Side-chain substitutions in a nanobody and their predicted effects on binding

The target is a large polyvalent protein associated domain-containing protein from Eubacteriales.

Target sequence: MRELLVDTCTGEEEDGTAHSFQYYILVDEMELGGGLSCESYGVKVAGPDGEEASVPNITVSVERIDQLLELLRRNCVSPVTLRDVVLDWL

Starting nanobody (VHH), numbered sequentially along the chain: QVQLVETGGGLVQPGGSLRLSCTASGFTSDYSLMYWVRQAPGKGLEWLSEIASRSGTISYADSVKGRFTISRDNAKNTLYLQMNSLQPDDTAVYFCAKAVVDRGDDFTIEPYWGQGTQVTVSS

Here is the predicted structure of the unmutated complex.
């Protein structure tokens, strides 16, 4: 499984603390049987101090995973909230 | 045991229509993404369309937009693909798929695939 950094988001907490999140596409290979395979895409968010979360194998559509990543970056989604955002997006 | 079964494939003339069905059984999660892909002879898999169970968001690949319509009957656990204006390059095996959230100890998404149904568009 490969990880490709595609974007970042920087924001501030209520106490003025700055943070930076990194957004990755996760790329895996999915087998259907009968010798058929395709790429499968997921997302990863990394934050400060080694904080991270990931959800692999969400969709086989590059267009759809790009839309999800734009949603994550636009809303500066953190590792803690990633899975809830993906659940709502499904 | 979980299962996806496609039906509705066949031989059709150019310009014709077909409706594919995909019946799901044995699934217990409310969180899923259902979609159609196809494989034309000698080619890789092409994603065509999907519908998200929670948001209801529907998406199409540019190659089929305006000709194909995805829909879902939740009471029958059935996904449909209405295919209009079919052309010879739509000839392929069509697969139904379902990506399901497994909310056990690890949050994972598990893919399931049907056996495929052949669509042949020829004079």
């Amino acid at each position: 499984m490969r990880e490709l950094l595609v974007d970042t988001c920087t924001g501030e907490e209520e106490d003025g603390t700055a943070h930076s999140f990194q957004y990755y596409i996760l790329v895996d290979e999915m087998e259907l049987g009968g010798g058929l395979s395709c790429e499968s895409y997921g997302v990863k968010v990394a934050g400060p101090d080694g904080e991270e979360a990931s959800v692999p194998n969400i969709t086989v559509s590059v267009e759809r995973i790009d839309q999800l990543l734009e949603l994550l970056r636009r809303n500066c989604v953190s590792p803690v909230t990633l899975r809830d955002v993906v659940l709502d997006w499904l | 045991q979980v299962q996806l079964v496609e039906t509705g494939g066949g031989l059709v003339q150019p310009g014709g229509s077909l409706r594919l069905s995909c019946t799901a059984s044995g699934f217990t999660s409310d969180y899923s993404l259902m979609y159609w892909v196809r494989q034309a002879p000698g080619k890789g898999l092409e994603w065509l369309s999907e519908i998200a169970s929670r948001s209801g968001t529907i998406s199409y690949a540019d190659s089929v937009k305006g000709r194909f319509t995805i829909s879902r009957d939740n009471a029958k656990n059935t996904l449909y693909l209405q295919m209009n204006s079919l052309q010879p390059d739509d000839t392929a095996v069509y697969f139904c798929a379902k990506a399901v959230v497994d909310r056990g100890d690890d949050f994972t998404i598990e893919p399931y695939w049907g056996q495929g149904t052949q669509v042949t568009v020829s004079s």

All structures and binding effects described here are computed, not measured.

1. Might Y31L make this nanobody a weaker binder of the target? Not weaker, just equivalent in the prediction. In the binder's CDR1, Tyr31 rests against target Leu87, which the smaller leucine only grazes. Binder Val101 and Trp113 gain contacts with target Leu90 and Cys38, respectively, perhaps offsetting the loss. The starting design remains the parent, the best design so far, on which the next mutant is built.

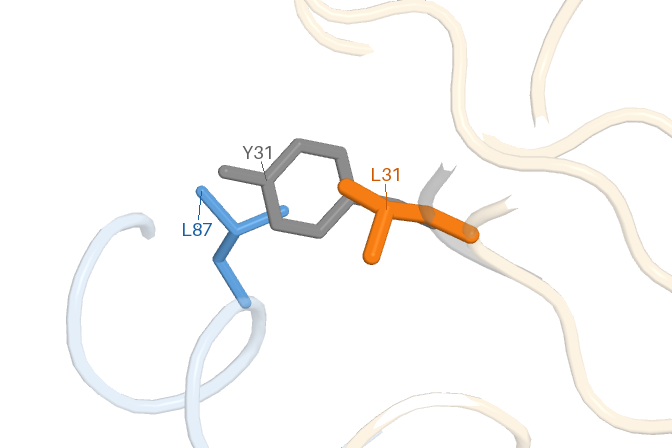
Y31L beside target Leu87, with the old side chain in gray, the new one in orange and the target in blue. Throughout, dashed lines are the polar contacts of just the one model drawn; the discussion ignores those that don't recur across predictions.

2. True or false: relative to the parent, R54I/V101F/R103K would favor binding? False; it is predicted to disfavor binding. In CDR2, Arg54 lies against target Leu90 and shares a backbone hydrogen bond with it, whereas isoleucine loses the bond and most of the contact. In CDR3, Phe101 meets target Ile58 and Leu90 instead of Leu87, and Lys103 reaches Leu87 where arginine had no steady partner. The lost bond may outweigh these gains, but the three effects cannot be separated.

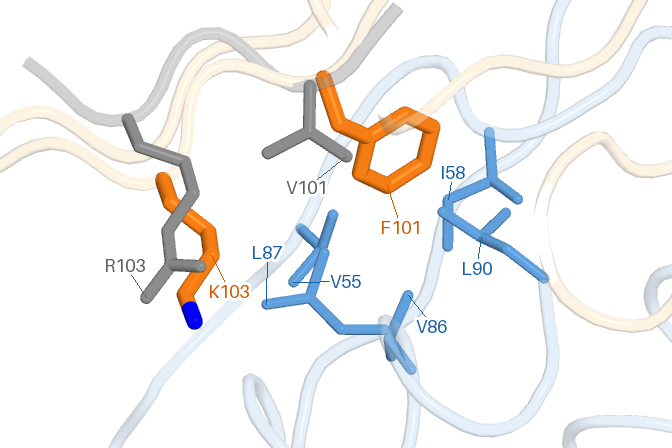
V101F and R103K with target Ile58, Leu87 and Leu90.

3. Which word fits the R54K/I109T mutant's binding: stronger or weaker? Weaker, by prediction. Binder Lys54 keeps the backbone bond to target Leu90 but no longer nestles against it. In CDR3, Ile109 touches target Val55, Asn57 and Ile58; threonine keeps only Asn57 of these and adds a hydrogen bond to the backbone of target Pro56. Binder Ser59 also leaves target Arg64. Reduced packing is a possible cause, although new contacts form elsewhere.

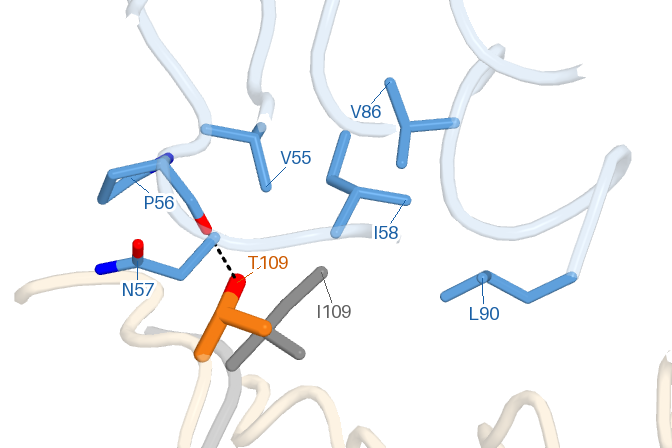
I109T beside the target stretch from Val55 to Ile58.

4. What's the binding verdict on L33I/I109T/P111T? Favorable: stronger predicted binding. In CDR1, Leu33 contacts target Thr59, while isoleucine engages Trp89 and Leu90, more natural partners for a hydrophobic side chain. In CDR3, Thr109 again trades nonpolar contacts for a bond to the target's Pro56 backbone, and Thr111 touches target Met30 as proline did. Since I109T also appears in the previous mutant, its effect may depend on, or be outweighed by, the accompanying substitutions. All three pass into the new parent.

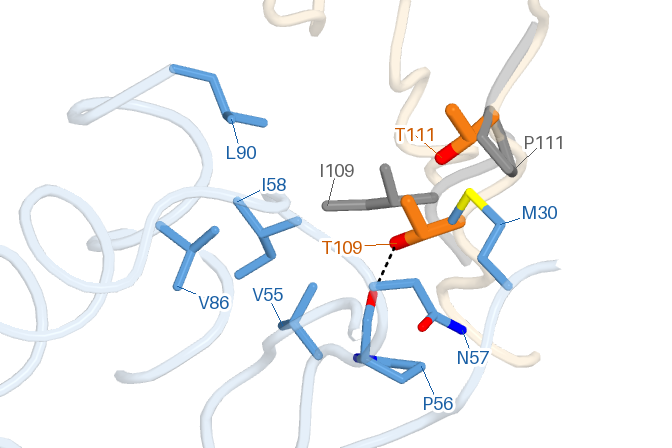
I109T and P111T with target Met30, Val55, Pro56, Asn57 and Ile58.

5. Does R103Y/D106W/F107W strengthen binding to the target? No, modelled binding gets weaker. Within CDR3, Tyr103 keeps arginine's contact with target Leu87, and Trp107 covers the same target Val55, Arg83 and Leu87 as phenylalanine. Binder Asp106 only skims target Arg83, and tryptophan there finds no lasting partner. The added aromatic bulk thus buys no new contact, and removing a negative charge near an arginine may cost some attraction.

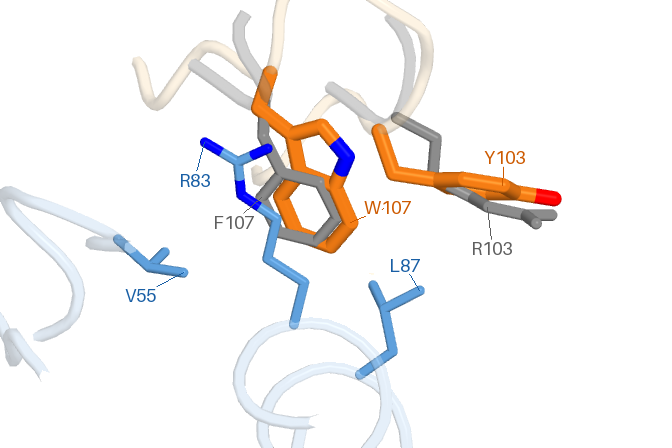
R103Y and F107W with target Val55, Arg83 and Leu87.

6. Could you tell me whether Y35V makes this a weaker binder? Not weaker; it is predicted to be stronger, in fact. Tyr35 in CDR1 presses against target Val60, which valine hardly reaches. Binder Trp47 also loses Val60, while Thr109 settles against target Pro56. The contacts alone do not explain the gain, though tyrosine may be too bulky for this spot. This mutant becomes the parent.

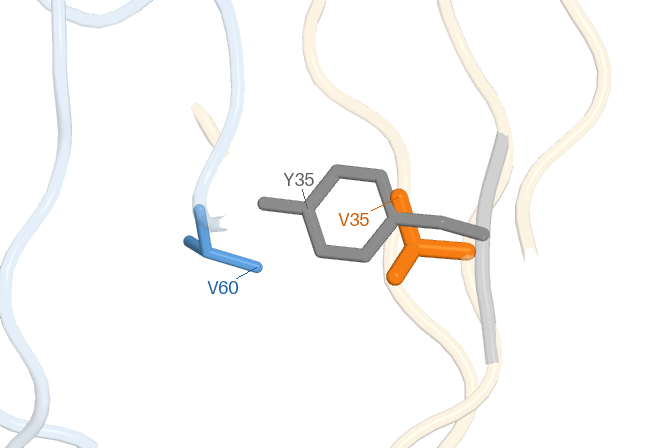
Y35V next to target Val60.

7. True or false: S59K/R103V would favor binding over the parent? False; it is expected to disfavor binding greatly. Lys59 in CDR2 contacts target Arg64, as serine did, and Val103 stays on target Leu87. Elsewhere, binder Ser55 loses its hydrogen bond to the target's Trp89 backbone, and Thr109 loses its packing against target Pro56. Repulsion between the new lysine and Arg64 is plausible, but the valine may contribute too.

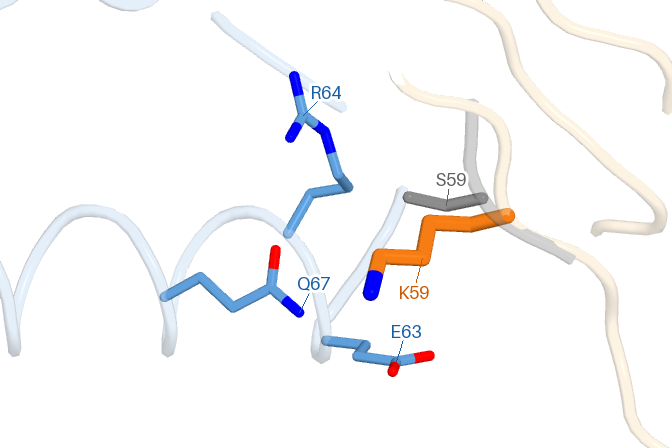
S59K with target Glu63, Arg64 and Gln67.

8. Stronger or weaker: which describes binding by Y31D/V101F? Far weaker, as computed. In the parent, Tyr31 touches target Leu87 and Val101 touches target Leu90. The mutant cannot be placed reliably on the target, so its contacts are unknown. A charge beside one leucine and a large ring beside the other could each disturb this hydrophobic patch.

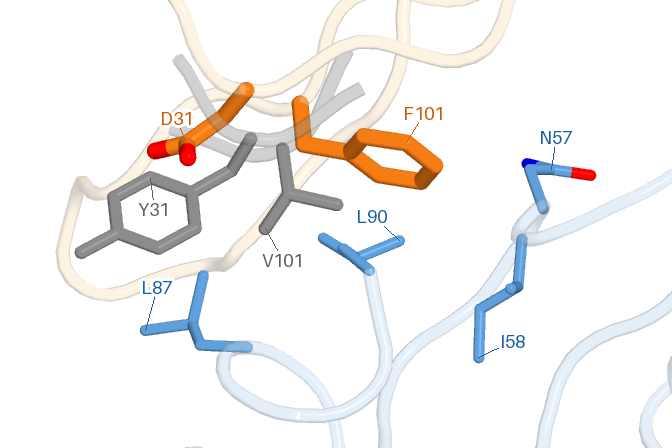
Y31D and V101F with target Asn57, Ile58, Leu87 and Leu90.

9. What's the verdict on V101I/T111M? Unfavorable: much weaker predicted binding. Both CDR3 positions keep their partners, Ile101 on target Leu90 and Met111 on target Met30. Binder Tyr31 gains Leu90, but Ser55 loses its bond to target Trp89, and framework Trp113 parts from Met30. The larger side chains may nudge their neighbors out of place.

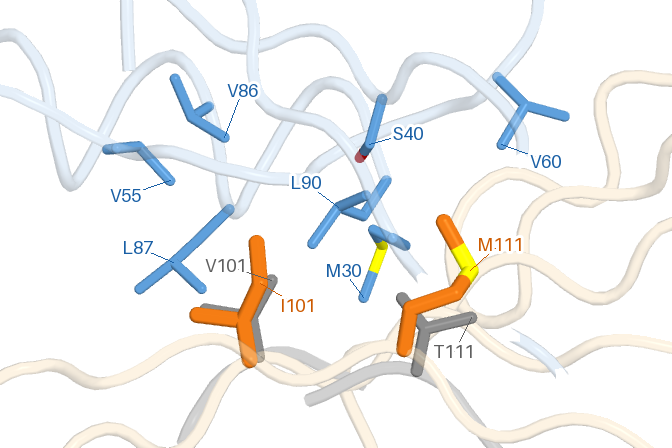
V101I and T111M with target Met30, Leu87 and Leu90.

10. Does V35H strengthen the nanobody's binding? No, predicted binding stays about the same, and the parent keeps valine. Histidine reaches target Thr59 and Val60, where valine only brushes Val60. Binder Trp47 regains Val60, while Trp113 loses target Met30. Filling this space brings no net benefit. Both residues are smaller than tyrosine, which fits the idea that the original ring was crowded.

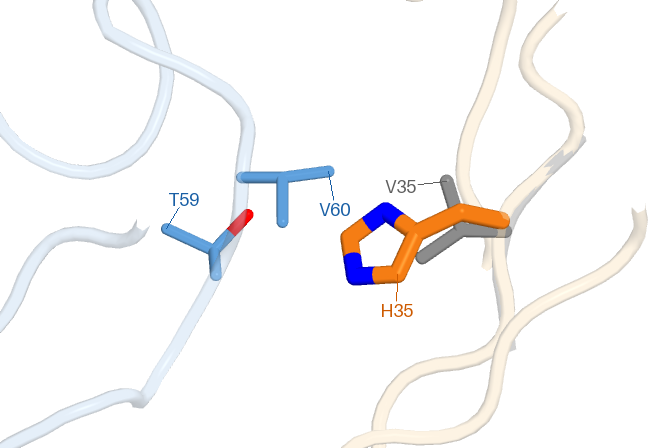
V35H beside target Thr59 and Val60.

11. I wonder, does S32I/V101T make this a weaker binder? Yes, a far weaker one in the prediction. In the parent, Ser32 of CDR1 sits at the edge of target Leu90, and Val101 lies against it. No dependable arrangement emerges for the mutant, so there are no new contacts to compare. Threonine would put a hydroxyl against a nonpolar side chain, and isoleucine might crowd the same site.

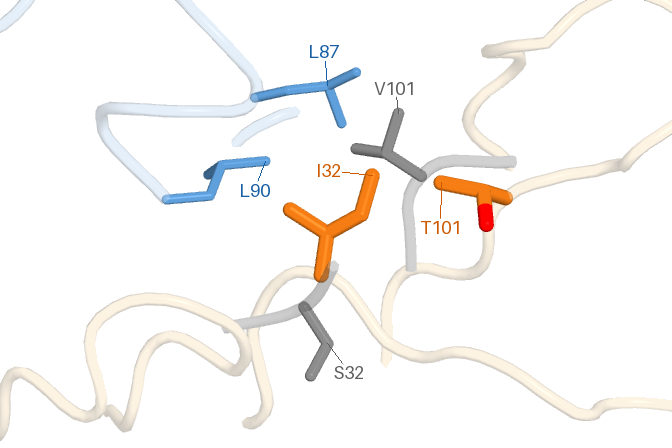
S32I and V101T with target Leu87 and Leu90.

12. True or false: relative to the parent, I33R/R103L would favor binding? False; computed binding is much weaker. Binder Arg33 gives up target Trp89, keeps Leu90, and both touches Ile58 and bonds to its backbone. Leu103 preserves the contact with target Leu87. Meanwhile, CDR2 loses the hydrogen bonds from Glu50, Arg54 and Ser55 to target Thr59, Leu90 and Trp89, respectively. Fitting a long, charged side chain into this hydrophobic site may dislodge the neighboring loop.

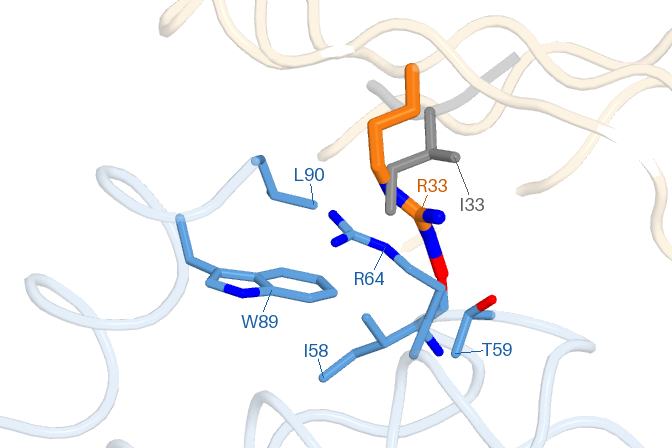
I33R among target Ile58, Thr59, Trp89 and Leu90.

13. Which is the word for the I33V mutant's binding: stronger or weaker? Weaker, and by a large predicted margin. Binder Ile33 fits against target Trp89 and Leu90, while valine makes only glancing contact with Ile58 and Leu90. As this lone substitution removes just one carbon, it suggests that the position needs enough reach as well as hydrophobic character.

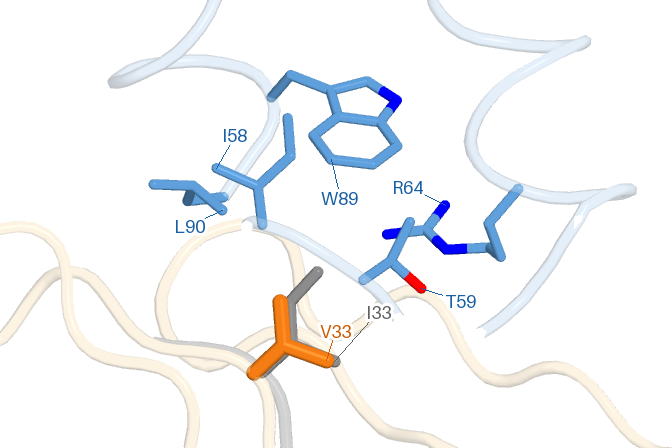
I33V with target Ile58, Trp89 and Leu90.

14. What's the binding verdict on T111L? Unfavorable: far weaker binding is expected. Leucine contacts target Met30 just as threonine does, but binder Trp113 loses Met30, as it did in the mutant carrying Met111. New contacts from binder Ala99 to target Ile58 and from Val101 to target Leu87 do not compensate. Position 111 seems to need a compact residue. The Trp113 loss is not a full explanation, since V35H shares it without penalty.

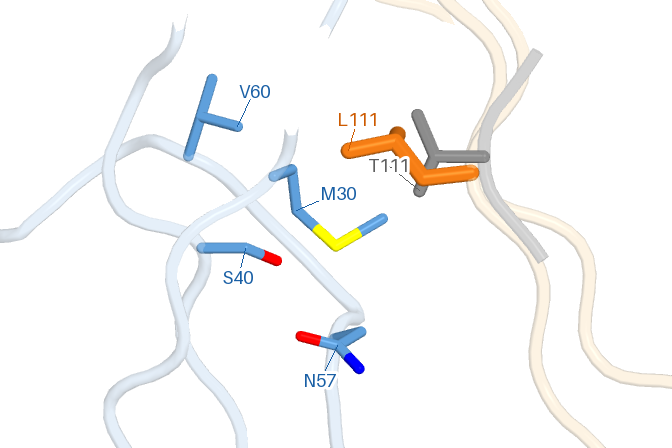
T111L with target Met30, Ser40, Asn57 and Val60.

15. Does S55T/R103A strengthen binding to the target? Yes, it is predicted to. In CDR2, Thr55 gives up serine's hydrogen bond to the target's Trp89 backbone, keeps the backbone bond with Leu90, and now nestles against both residues, plausibly helped by its extra methyl group. Binder Ala103 still touches target Leu87, and Val101 joins it there. Better nonpolar packing at either site could account for the gain, and both substitutions enter the parent.

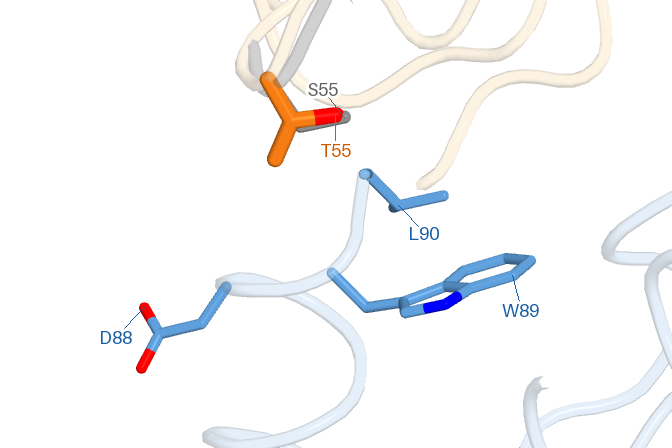
S55T beside target Asp88, Trp89 and Leu90.

16. Might F107L/T109S make the nanobody a weaker binder? Yes, a weaker one as modelled. Binder Leu107 retains phenylalanine's partners, target Val55, Arg83 and Leu87. Ser109 keeps the bond to the target's Pro56 backbone but loses threonine's packing there, and binder Thr55 loses its packing against target Leu90. New backbone hydrogen bonds from binder Ala103 and Gly104 to target Arg83 apparently fail to repay the reduced nonpolar surface.

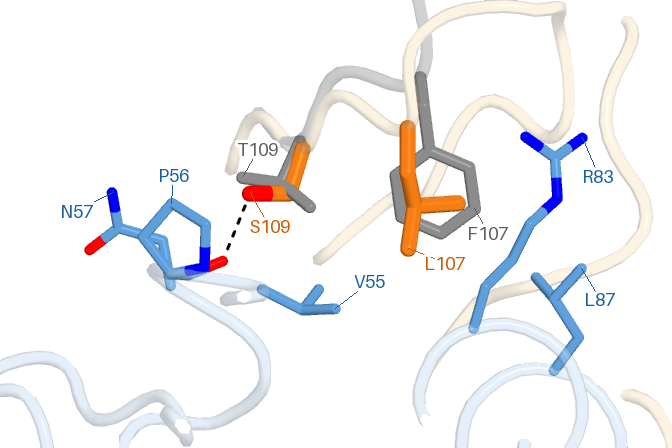
F107L and T109S with target Val55, Pro56, Arg83 and Leu87.

17. True or false: E50T would favor binding over the parent? False; it is predicted to disfavor binding sharply. Glu50 in CDR2 forms a salt bridge with target Arg64 and a hydrogen bond with target Thr59. The short, neutral threonine still touches Arg64 but makes neither bond. Contacts gained elsewhere, including binder Trp47 with target Glu63, do not rescue it, suggesting that the carboxylate is a key anchor.

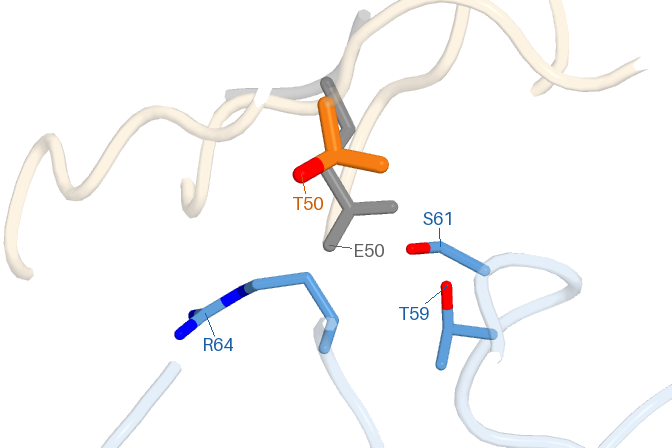
E50T with target Thr59, Ser61 and Arg64.

18. Stronger or weaker: which fits S59W? Weaker, according to the prediction, so the parent stands. Binder Ser59 touches target Arg64, and tryptophan spreads across both Arg64 and Gln67. The wider contact does not explain the decline, though the large ring might hinder Arg64 in its pairing with binder Glu50.

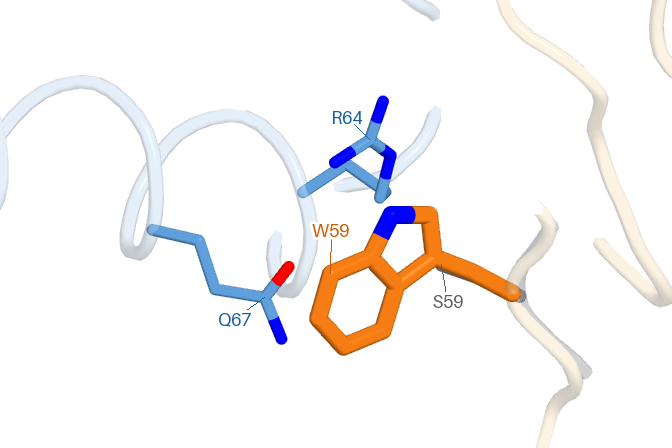
S59W beside target Arg64 and Gln67.

The best design overall is L33I/Y35V/S55T/R103A/I109T/P111T, reached with mutant 15. It is predicted to bind far better than the starting nanobody, and its interface is modelled with confidence.

Final sequence: QVQLVETGGGLVQPGGSLRLSCTASGFTSDYSIMVWVRQAPGKGLEWLSEIASRTGTISYADSVKGRFTISRDNAKNTLYLQMNSLQPDDTAVYFCAKAVVDAGDDFTTETYWGQGTQVTVSS

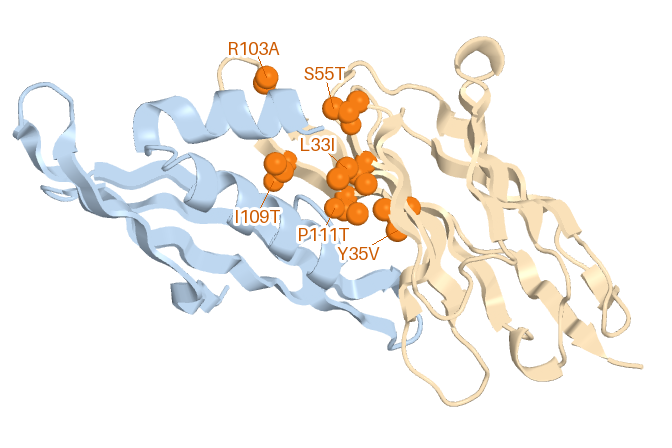
The final complex, with the target in pale blue, the binder in pale orange and the side chains that differ from the start as orange spheres.

What, then, does this target want from a binder? The predictions favor closely fitted, mostly nonpolar side chains around its C-terminal Leu87, Trp89 and Leu90. Binder Ile33, Thr55, Val101 and Ala103 supply these, while Phe107 spans target Val55, Arg83 and Leu87. The case for Ile33 is especially clear, because shortening it alone is costly. Framework residues Gln39, Leu45, Phe95 and Trp113 cover a second patch at target Leu32, Leu36 and Cys38, though no mutant tests them.

Among polar interactions, the predictions most clearly favor binder Glu50 paired with target Arg64 and Thr59. The best design also keeps backbone bonds from binder positions 54 and 55 to target Leu90, and a bond from Thr109 to target Pro56. Modest size is favored elsewhere on the binder: serine at 59, threonine at 111, and valine or histidine over tyrosine at 35. Position 31 accepts tyrosine or leucine.

The predictions argue against removing the binder's acid at 50, shortening 33, or adding bulk at 59 or 111. With less certainty, because the substitutions come in groups, they also discourage a charge at 31 or 33, lysine at 59, and replacing Val101 or Phe107. Throughout, they appear to reward a side chain that fits its site more than one that simply touches more of the target.